# Redesigning a minibinder against a VapC family toxin

The target is a type II toxin-antitoxin system VapC family toxin.

Target sequence: MTPFLLDHSALLALGAGHRQLSWLVVAAAEGRAIGHVPALCLSAAEAERKGIGEHVASLPGLEVEPLDLTAALDAGALAGGGTDWQITHAVHLARPSAEWPTGRSVVSLMPDRYEGTGVDPIDPDDI

Starting binder sequence: MMEKLKEYLKKEVTSEDFIGILKILLELFDENENDEEKTKETFETGFDIIEKLKKVDPWAYNYLKNLLIYTLEEESPELQEEITKKYLDN

Co-folded model of the target and the binder:
């Protein structure tokens, strides 16, 4: 299964009916992909478009990743270092870990925001 | 594939049909990228089908409506005026 993370830009596009992101939803619902939604990215999307969080959270095959203590501290350190707060949770979750030894791919329509973070986001049209 | 989509016109549509309808619409838009007549038929059939969800599952209705509108606006400018007038202005 291919793991991926949807940042706030991808969540907003998905809520607007983006066709290629809808294929990811189908893939995730059919068990061909694992879709993760960083909680802080969901909050950022909701702040921009009221109701988007509940709309996206109802999609099958997507799982919200909580902002736990470790994630909160890492996201805070990233933001304090100049990283856009809206992407900090996605950057944290994308890093290699015991569960995801090669990390997870971030899908984003705003790749420039990830410069300097070590994350190279996937364009939704390339999925 | 159009035949599979049109089967939904003949049956009661529920929340459990959401992924199946979504997948067929995506496949048809991909397959008919260069066929305006078949693309138009996909829009017309799609809008008729999703109306069945409006009361049963307003969330699924809204998602599929947004997909149809997105595809119309971003990928089918030649059909925008006709389809908008028929399905979105009423």
């Amino acid at each position: 299964m291919t793991p991926f993370l949807l940042d706030h830009s991808a969540l907003l596009a998905l809520g607007a009916g983006h066709r290629q992101l809808s294929w990811l939803v189908v893939a995730a619902a059919e068990g061909r992909a694992i879709g993760h939604v960083p909680a802080l990215c969901l909050s950022a999307a909701e702040a921009e478009r009221k109701g988007i969080g509940e709309h996206v959270a109802s999609l099958p095959g997507l799982e919200v990743e909580p902002l736990d203590l470790t994630a909160a501290l890492d996201a805070g350190a990233l933001a304090g270092g100049g990283t856009d707060w809206q992407i900090t949770h996605a950057v944290h979750l994308a890093r290699p870990s015991a569960e995801w030894p090669t990390g997870r791919s971030v899908v984003s329509l705003m790749p420039d925001r990830y410069e300097g973070t070590g994350v190279d986001p996937i364009d939704p049209d390339d999925i | 594939m159009m035949e599979k989509l049109k089967e939904y016109l003949k049956k009661e549509v529920t929340s459990e049909d959401f992924i199946g309808i979504l997948k067929i619409l995506l496949e048809l838009f991909d397959e008919n990228e260069n066929d305006e007549e078949k693309t138009k038929e996909t829009f017309e059939t799609g809008f008729d089908i999703i109306e069945k969800l409006k009361k049963v599952d307003p969330w699924a209705y809204n998602y599929l409506k947004n997909l149809l509108i997105y595809t119309l606006e971003e990928e089918s400018p030649e059909l925008q005026e006709e389809i908008t007038k028929k399905y979105l202005d009423n």

Every structure and binding effect described here is a model's prediction, and none is an experimental finding.

## Step 1: E27D and Y70A

The binder is modified through E27D and Y70A, and its predicted affinity falls. The shorter D27 still reaches the target's W23. In helix 4, however, Y70 lies across target residues G17, H18 and R19, whereas alanine only grazes A16 and G17. Losing the ring's coverage may contribute, as may the loss of a hydrogen bond from the binder's D30 to the target's W23. The starting design remains the running best.

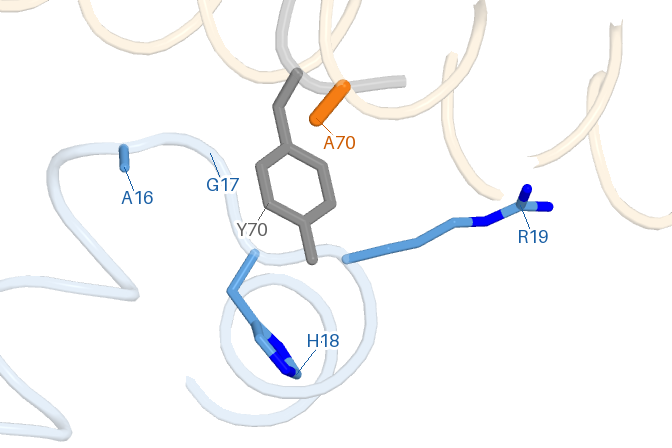
Y70A beside target residues A16, G17, H18 and R19, with the old side chain gray, the new one orange and the target's residues blue. Only one of the repeated predictions is pictured each time, with dashes for its possible hydrogen bonds; the text follows the consensus of the predictions, so the two can differ.

## Step 2: Y63W and E75I

Per the model, binding after Y63W and E75I moves neither up nor down. Tryptophan keeps the tyrosine's contacts in helix 4, reaches the target's V25 and adds a hydrogen bond to the backbone of target L14. Isoleucine, in a binder loop, gives up E75's salt bridge with the target's R19. A gain and a loss may be cancelling, and neither swap is kept.

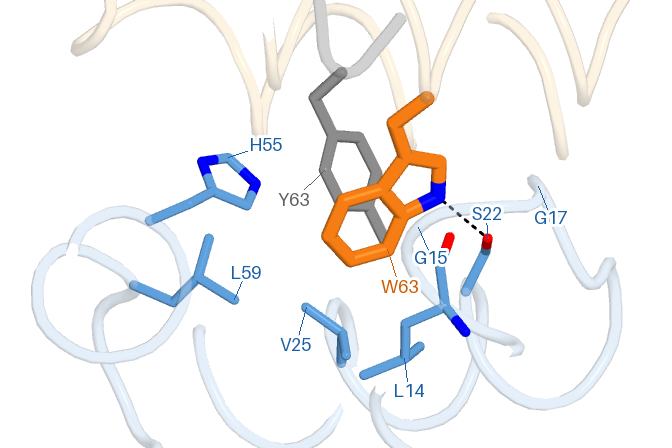
Y63W among target residues L14, S22, V25, H55 and L59.

## Step 3: L26W and Y70D

The binder is altered by L26W and Y70D, and its predicted grip is greatly loosened. The model cannot place this variant with confidence, so its contacts are unknown. In helix 2, the original L26 nestles among the target's R19, S22 and W23, where tryptophan may be too bulky. Aspartate also replaces a broad ring with a small charge. Both swaps are dropped.

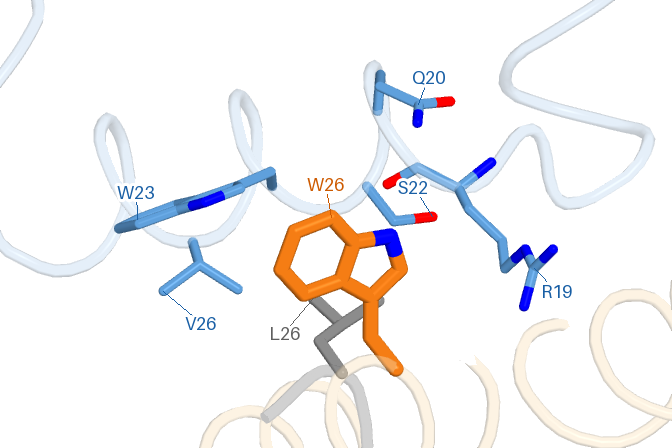
L26W with target residues R19, S22, W23 and V26.

## Step 4: E27R and F29Y

Modeling suggests that, upon E27R and F29Y, the binder loses much of its affinity. Both helix 2 positions keep their target partners, W23 for R27 and R19 for Y29, so the local contacts do not explain the drop. Farther off, the binder's W59 loses its hydrogen bonds to the target's H55, hinting at a shifted fit. The running best is unchanged.

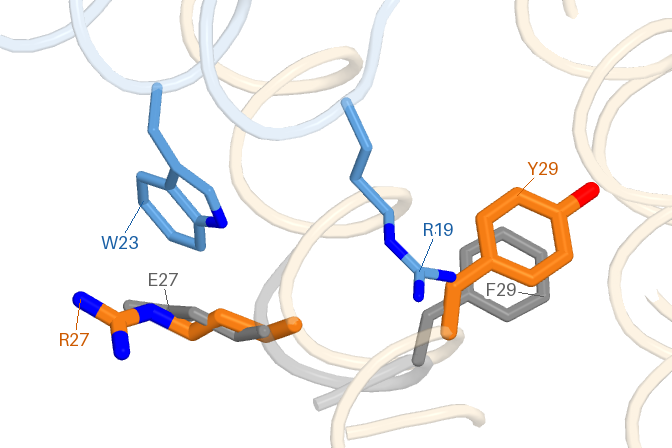
E27R and F29Y next to target residues R19 and W23.

## Step 5: Y63W and L67F

Introducing Y63W and L67F sharply lowers predicted affinity. This time W63 loses the target's L14 and S22, though it hydrogen-bonds to the backbone of target H55. F67 leaves the target's R19 and only skims G17, S22 and H55. Since W63 is tolerated in step 2, suspicion falls on F67, or on crowding between large rings a helical turn apart. The pair is discarded.

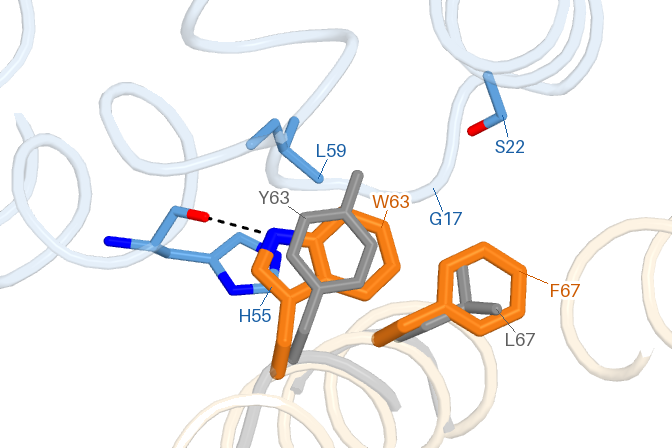
Y63W and L67F near target residues G17, S22, H55 and L59, with the old binder laid onto the new pose.

## Step 6: L26V and F29D

The L26V and F29D variant is predicted to bind far less tightly than the running best. No reliable bound structure emerges. Valine may be too short to fill leucine's place, and aspartate removes the ring that rests against the target's R19. Putting a negative charge near that arginine does not rescue the pair, which is set aside.

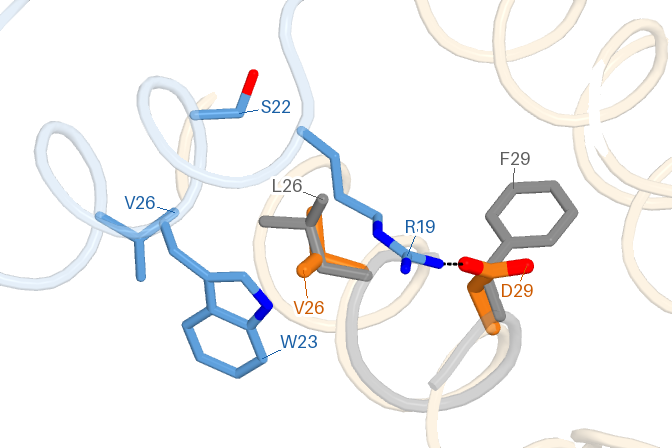
L26V and F29D with target residues R19, S22, W23 and V26.

## Step 7: F29L and L67E

With F29L and L67E, predicted affinity falls steeply. L29 hardly reaches the target's R19. E67 also leaves that arginine, meeting target G17 and hydrogen-bonding to target S22. The new bond may not repay the cost of taking a charged group out of water, and R19 loses nonpolar cover from both helices. The starting design stays in place.

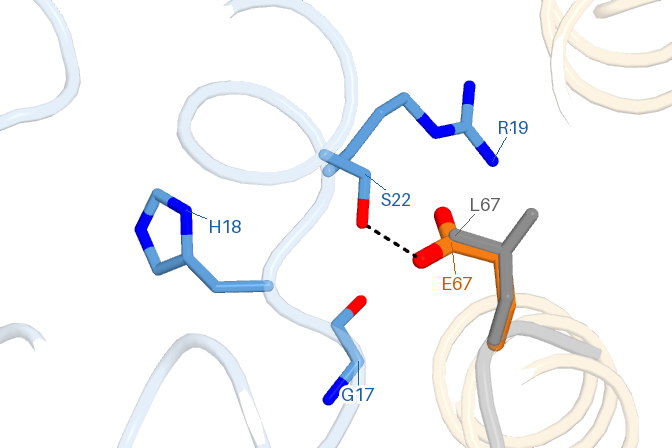
L67E beside target residues G17, H18, R19 and S22.

## Step 8: W59F and L67V

Per the model, binding after W59F and L67V moves upward. In helix 4, F59 keeps tryptophan's contacts with the target's H55, S58 and L59, although it cannot form the hydrogen bonds to H55. V67 rests on target G17 instead of R19, and the binder's Y63 settles against target S22. Smaller nonpolar side chains may let this helix seat better, though neither swap is tested alone. Both are carried into the new running best.

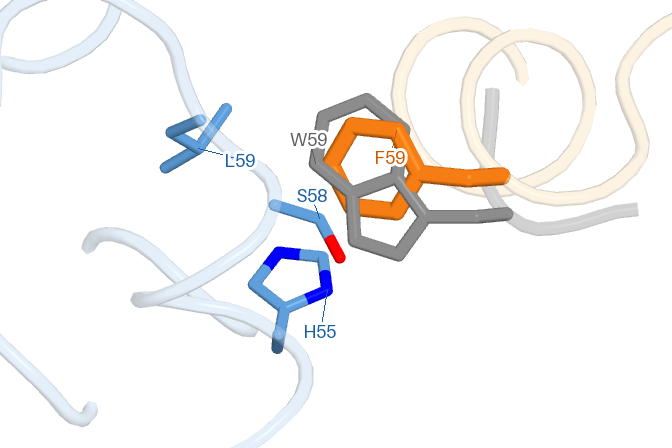
W59F against target residues H55, S58 and L59.

## Step 9: F18N and Y70V

F18N and Y70V leave the binder's predicted grip about as it was. In helix 2, asparagine gives up F18's faint contact with the target's L59 and P60. V70 only brushes target A16 and G17, much as alanine does in step 1, so a ring at position 70 appears dispensable in this setting. Neither swap is adopted.

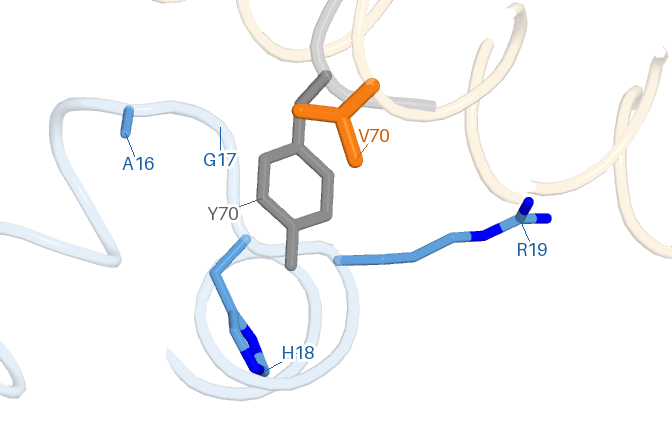
Y70V near target residues A16, G17, H18 and R19.

## Step 10: E27M and F59R

Modeling suggests that, upon E27M and F59R, the binder retains its affinity. Methionine lies against the target's W23 as glutamate does, suggesting that this contact needs no charge. R59 trades the target's H55 and L59 for a salt bridge with its E54, perhaps an even exchange. The running best keeps E27 and F59.

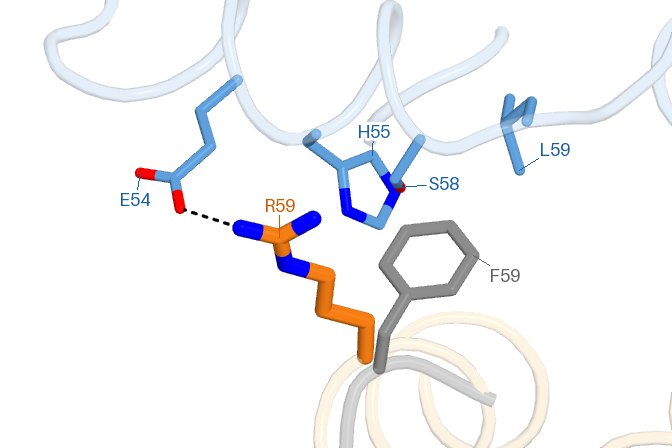
F59R with target residues E54, H55, S58 and L59.

## Step 11: T71A and L79I

Introducing T71A and L79I raises predicted affinity. Position 71 in helix 4 only grazes the target's R19 before and after, and position 79 in helix 5 has no lasting target contact. The salt bridge to R19 passes from the binder's E75 to its E74, and binder Y70 slips off that arginine. These contacts do not clearly explain the gain, although alanine's preference for helices could help. Both swaps join the running best.

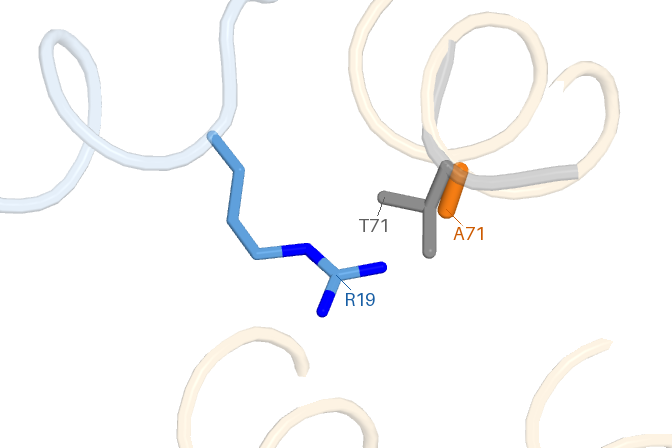
T71A beside the target's R19.

## Step 12: I19V and D30N

The I19V and D30N variant is predicted to bind less tightly than the running best. In helix 2, V19 keeps the target's A29 but loses its P60. The neutral N30 forfeits both aspartate's salt bridge with target R19 and its hydrogen bond to target W23. That lost polar anchor is the likelier cause, and the pair is dropped.

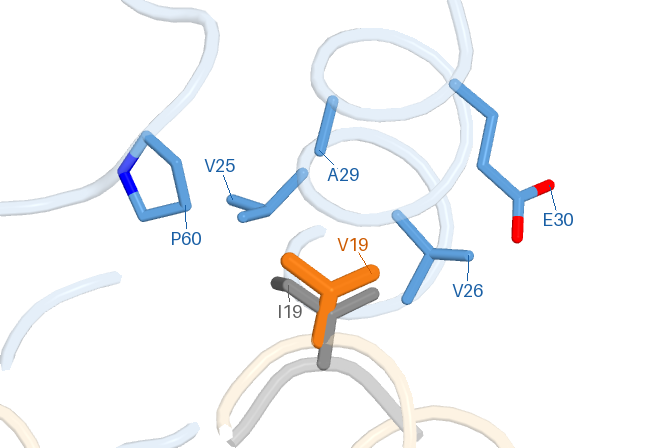
I19V among target residues V25, V26, A29, E30 and P60.

## Step 13: K23P and Y70F

Through K23P and Y70F, predicted affinity falls. Proline still touches the target's W23 and V26, but loses lysine's salt bridge with target E30. Lacking a backbone NH, it may also strain helix 2. F70 keeps target G17 and H18 and reaches R19, so the proline looks the more probable culprit. Neither swap is kept.

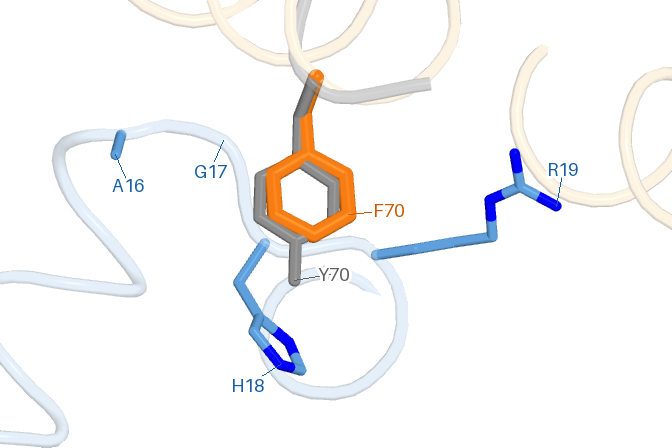
Y70F against target residues A16, G17, H18 and R19.

## Step 14: L26H and A71L

Per the model, binding after L26H and A71L moves far downward. H26 touches the same target residues as leucine, R19, S22 and W23, and L71 makes fuller contact with R19. Yet the binder's D30 loses its hydrogen bond to target W23. A polar ring may suit leucine's niche poorly, or L71 may crowd the arginine. The running best stands.

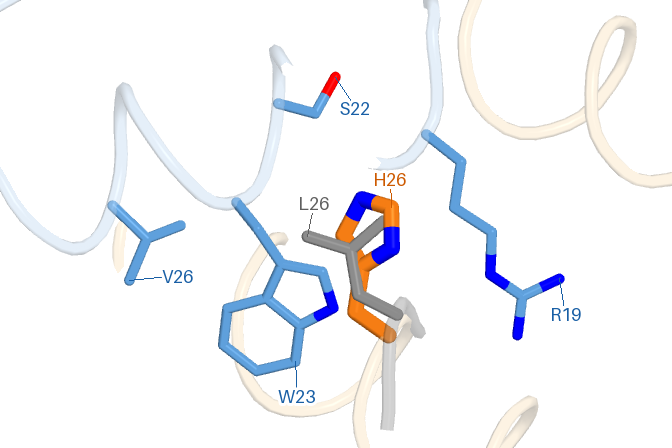
L26H among target residues R19, S22, W23 and V26.

## Step 15: F29N and A71G

The binder is altered by F29N and A71G, and its predicted grip is loosened. N29 stays against the target's R19 and adds a hydrogen bond to it, but the binder's D30 loses its links to both R19 and W23 of the target. The new bond may come at the expense of better ones. G71 still only skims R19, and glycine tends to destabilize helices. Both swaps are discarded.

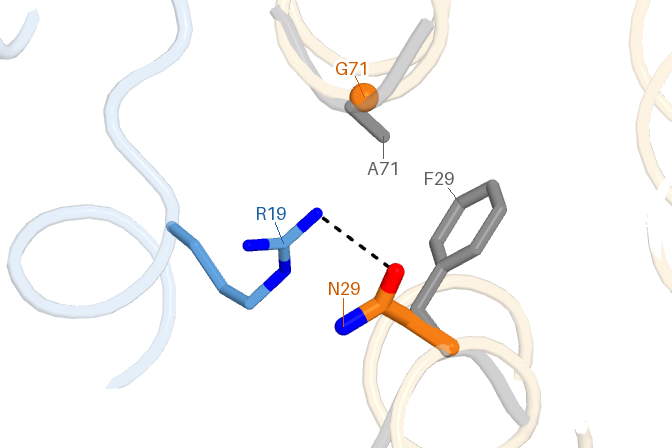
F29N and A71G around the target's R19.

## Step 16: K38V and Y63N

Modeling suggests that, upon K38V and Y63N, the binder gains affinity. Position 38 in helix 3 makes no sustained target contact either way. N63 gives up tyrosine's contacts with the target's S22 and L59, but lies against G15 and H55 and hydrogen-bonds to H55 and the backbone of L14. The binder's F18 also meets target H55. A compact amide may fit these polar partners well, though an indirect effect of V38 remains possible. This variant becomes the running best.

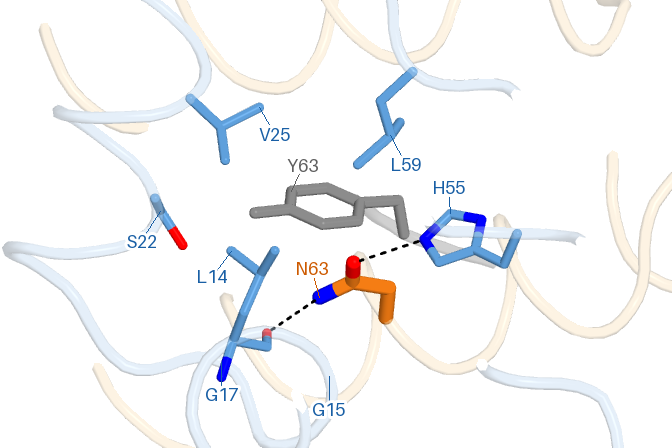
Y63N with target residues L14, G15, S22, H55 and L59.

## Step 17: I19V and F29W

Introducing I19V and F29W keeps predicted affinity about level. V19 exchanges the target's A29 for V26 while holding P60. Position 29 by now only brushes the target's R19, with either ring. The binder's D30 loses its hydrogen bond to target W23, while F59 gains target R49 and I52. Valine's tolerance here supports blaming D30N in step 12, but neither swap is carried forward.

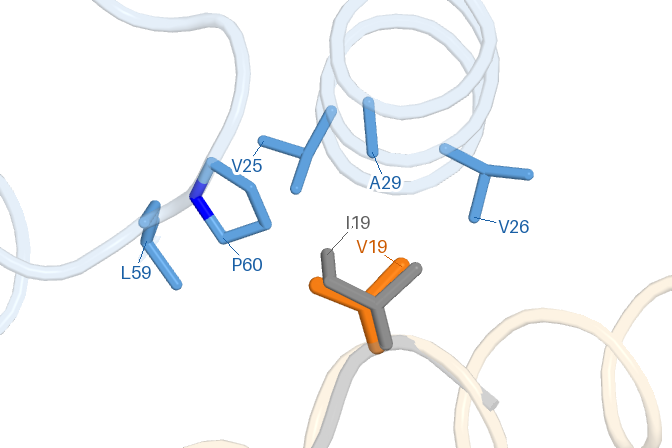
I19V near target residues V26, A29, L59 and P60.

## Step 18: I19V and L26F

The I19V and L26F variant is predicted to bind less tightly than the running best. V19 behaves as in step 17, which points toward F26. The ring keeps the target's S22 and W23 and adds R19, but the binder's E27 and D30 both lose hold of W23. Its bulk may push these neighbors away. The pair is not kept.

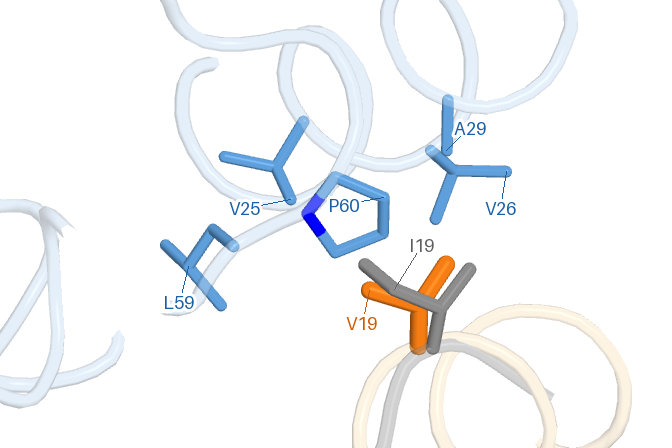
I19V alongside target residues V25, V26, A29 and P60.

## The final design

The best design overall comes from step 16 and carries K38V, W59F, Y63N, L67V, T71A and L79I. It is predicted to bind far better than the starting design, with a confidently modeled interface.

Final binder sequence: MMEKLKEYLKKEVTSEDFIGILKILLELFDENENDEEVTKETFETGFDIIEKLKKVDPFAYNNLKNVLIYALEEESPEIQEEITKKYLDN

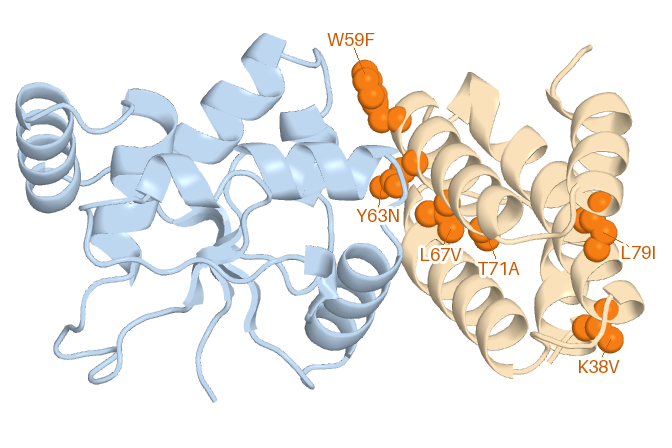
The final complex, with the target pale blue, the binder pale orange and the side chains that differ from the start as orange spheres.

## What this target wants

Binder helices 2 and 4 carry the interface. In helix 2, the predictions favor leucine at 26, against the target's S22 and W23: every variant with a larger, smaller or more polar residue there fares worse, though always alongside another swap. They also favor charged anchors on either side, with K23 pairing with target E30, and D30 holding target R19 and W23. Nonpolar F18, I19 and L22 cover the target's V26, A29, H55, L59 and P60, with some latitude at 18 and 19.

In helix 4, the predictions favor compact side chains: phenylalanine at 59 against the target's K50, G51 and H55, asparagine at 63 bonding to its L14 backbone and H55, valine at 67 over its G17, and alanine at 71. The binder's N66 bonds to the backbone of target G15. Y70 covers target residues G17 to R19, though valine is tolerated there.

The predictions disfavor variants that replace L26, remove D30's charge, put proline in helix 2, or place a ring or a charge at 67. Because all swaps come in pairs, these lessons are inferences, and an added contact alone is a poor guide to predicted affinity.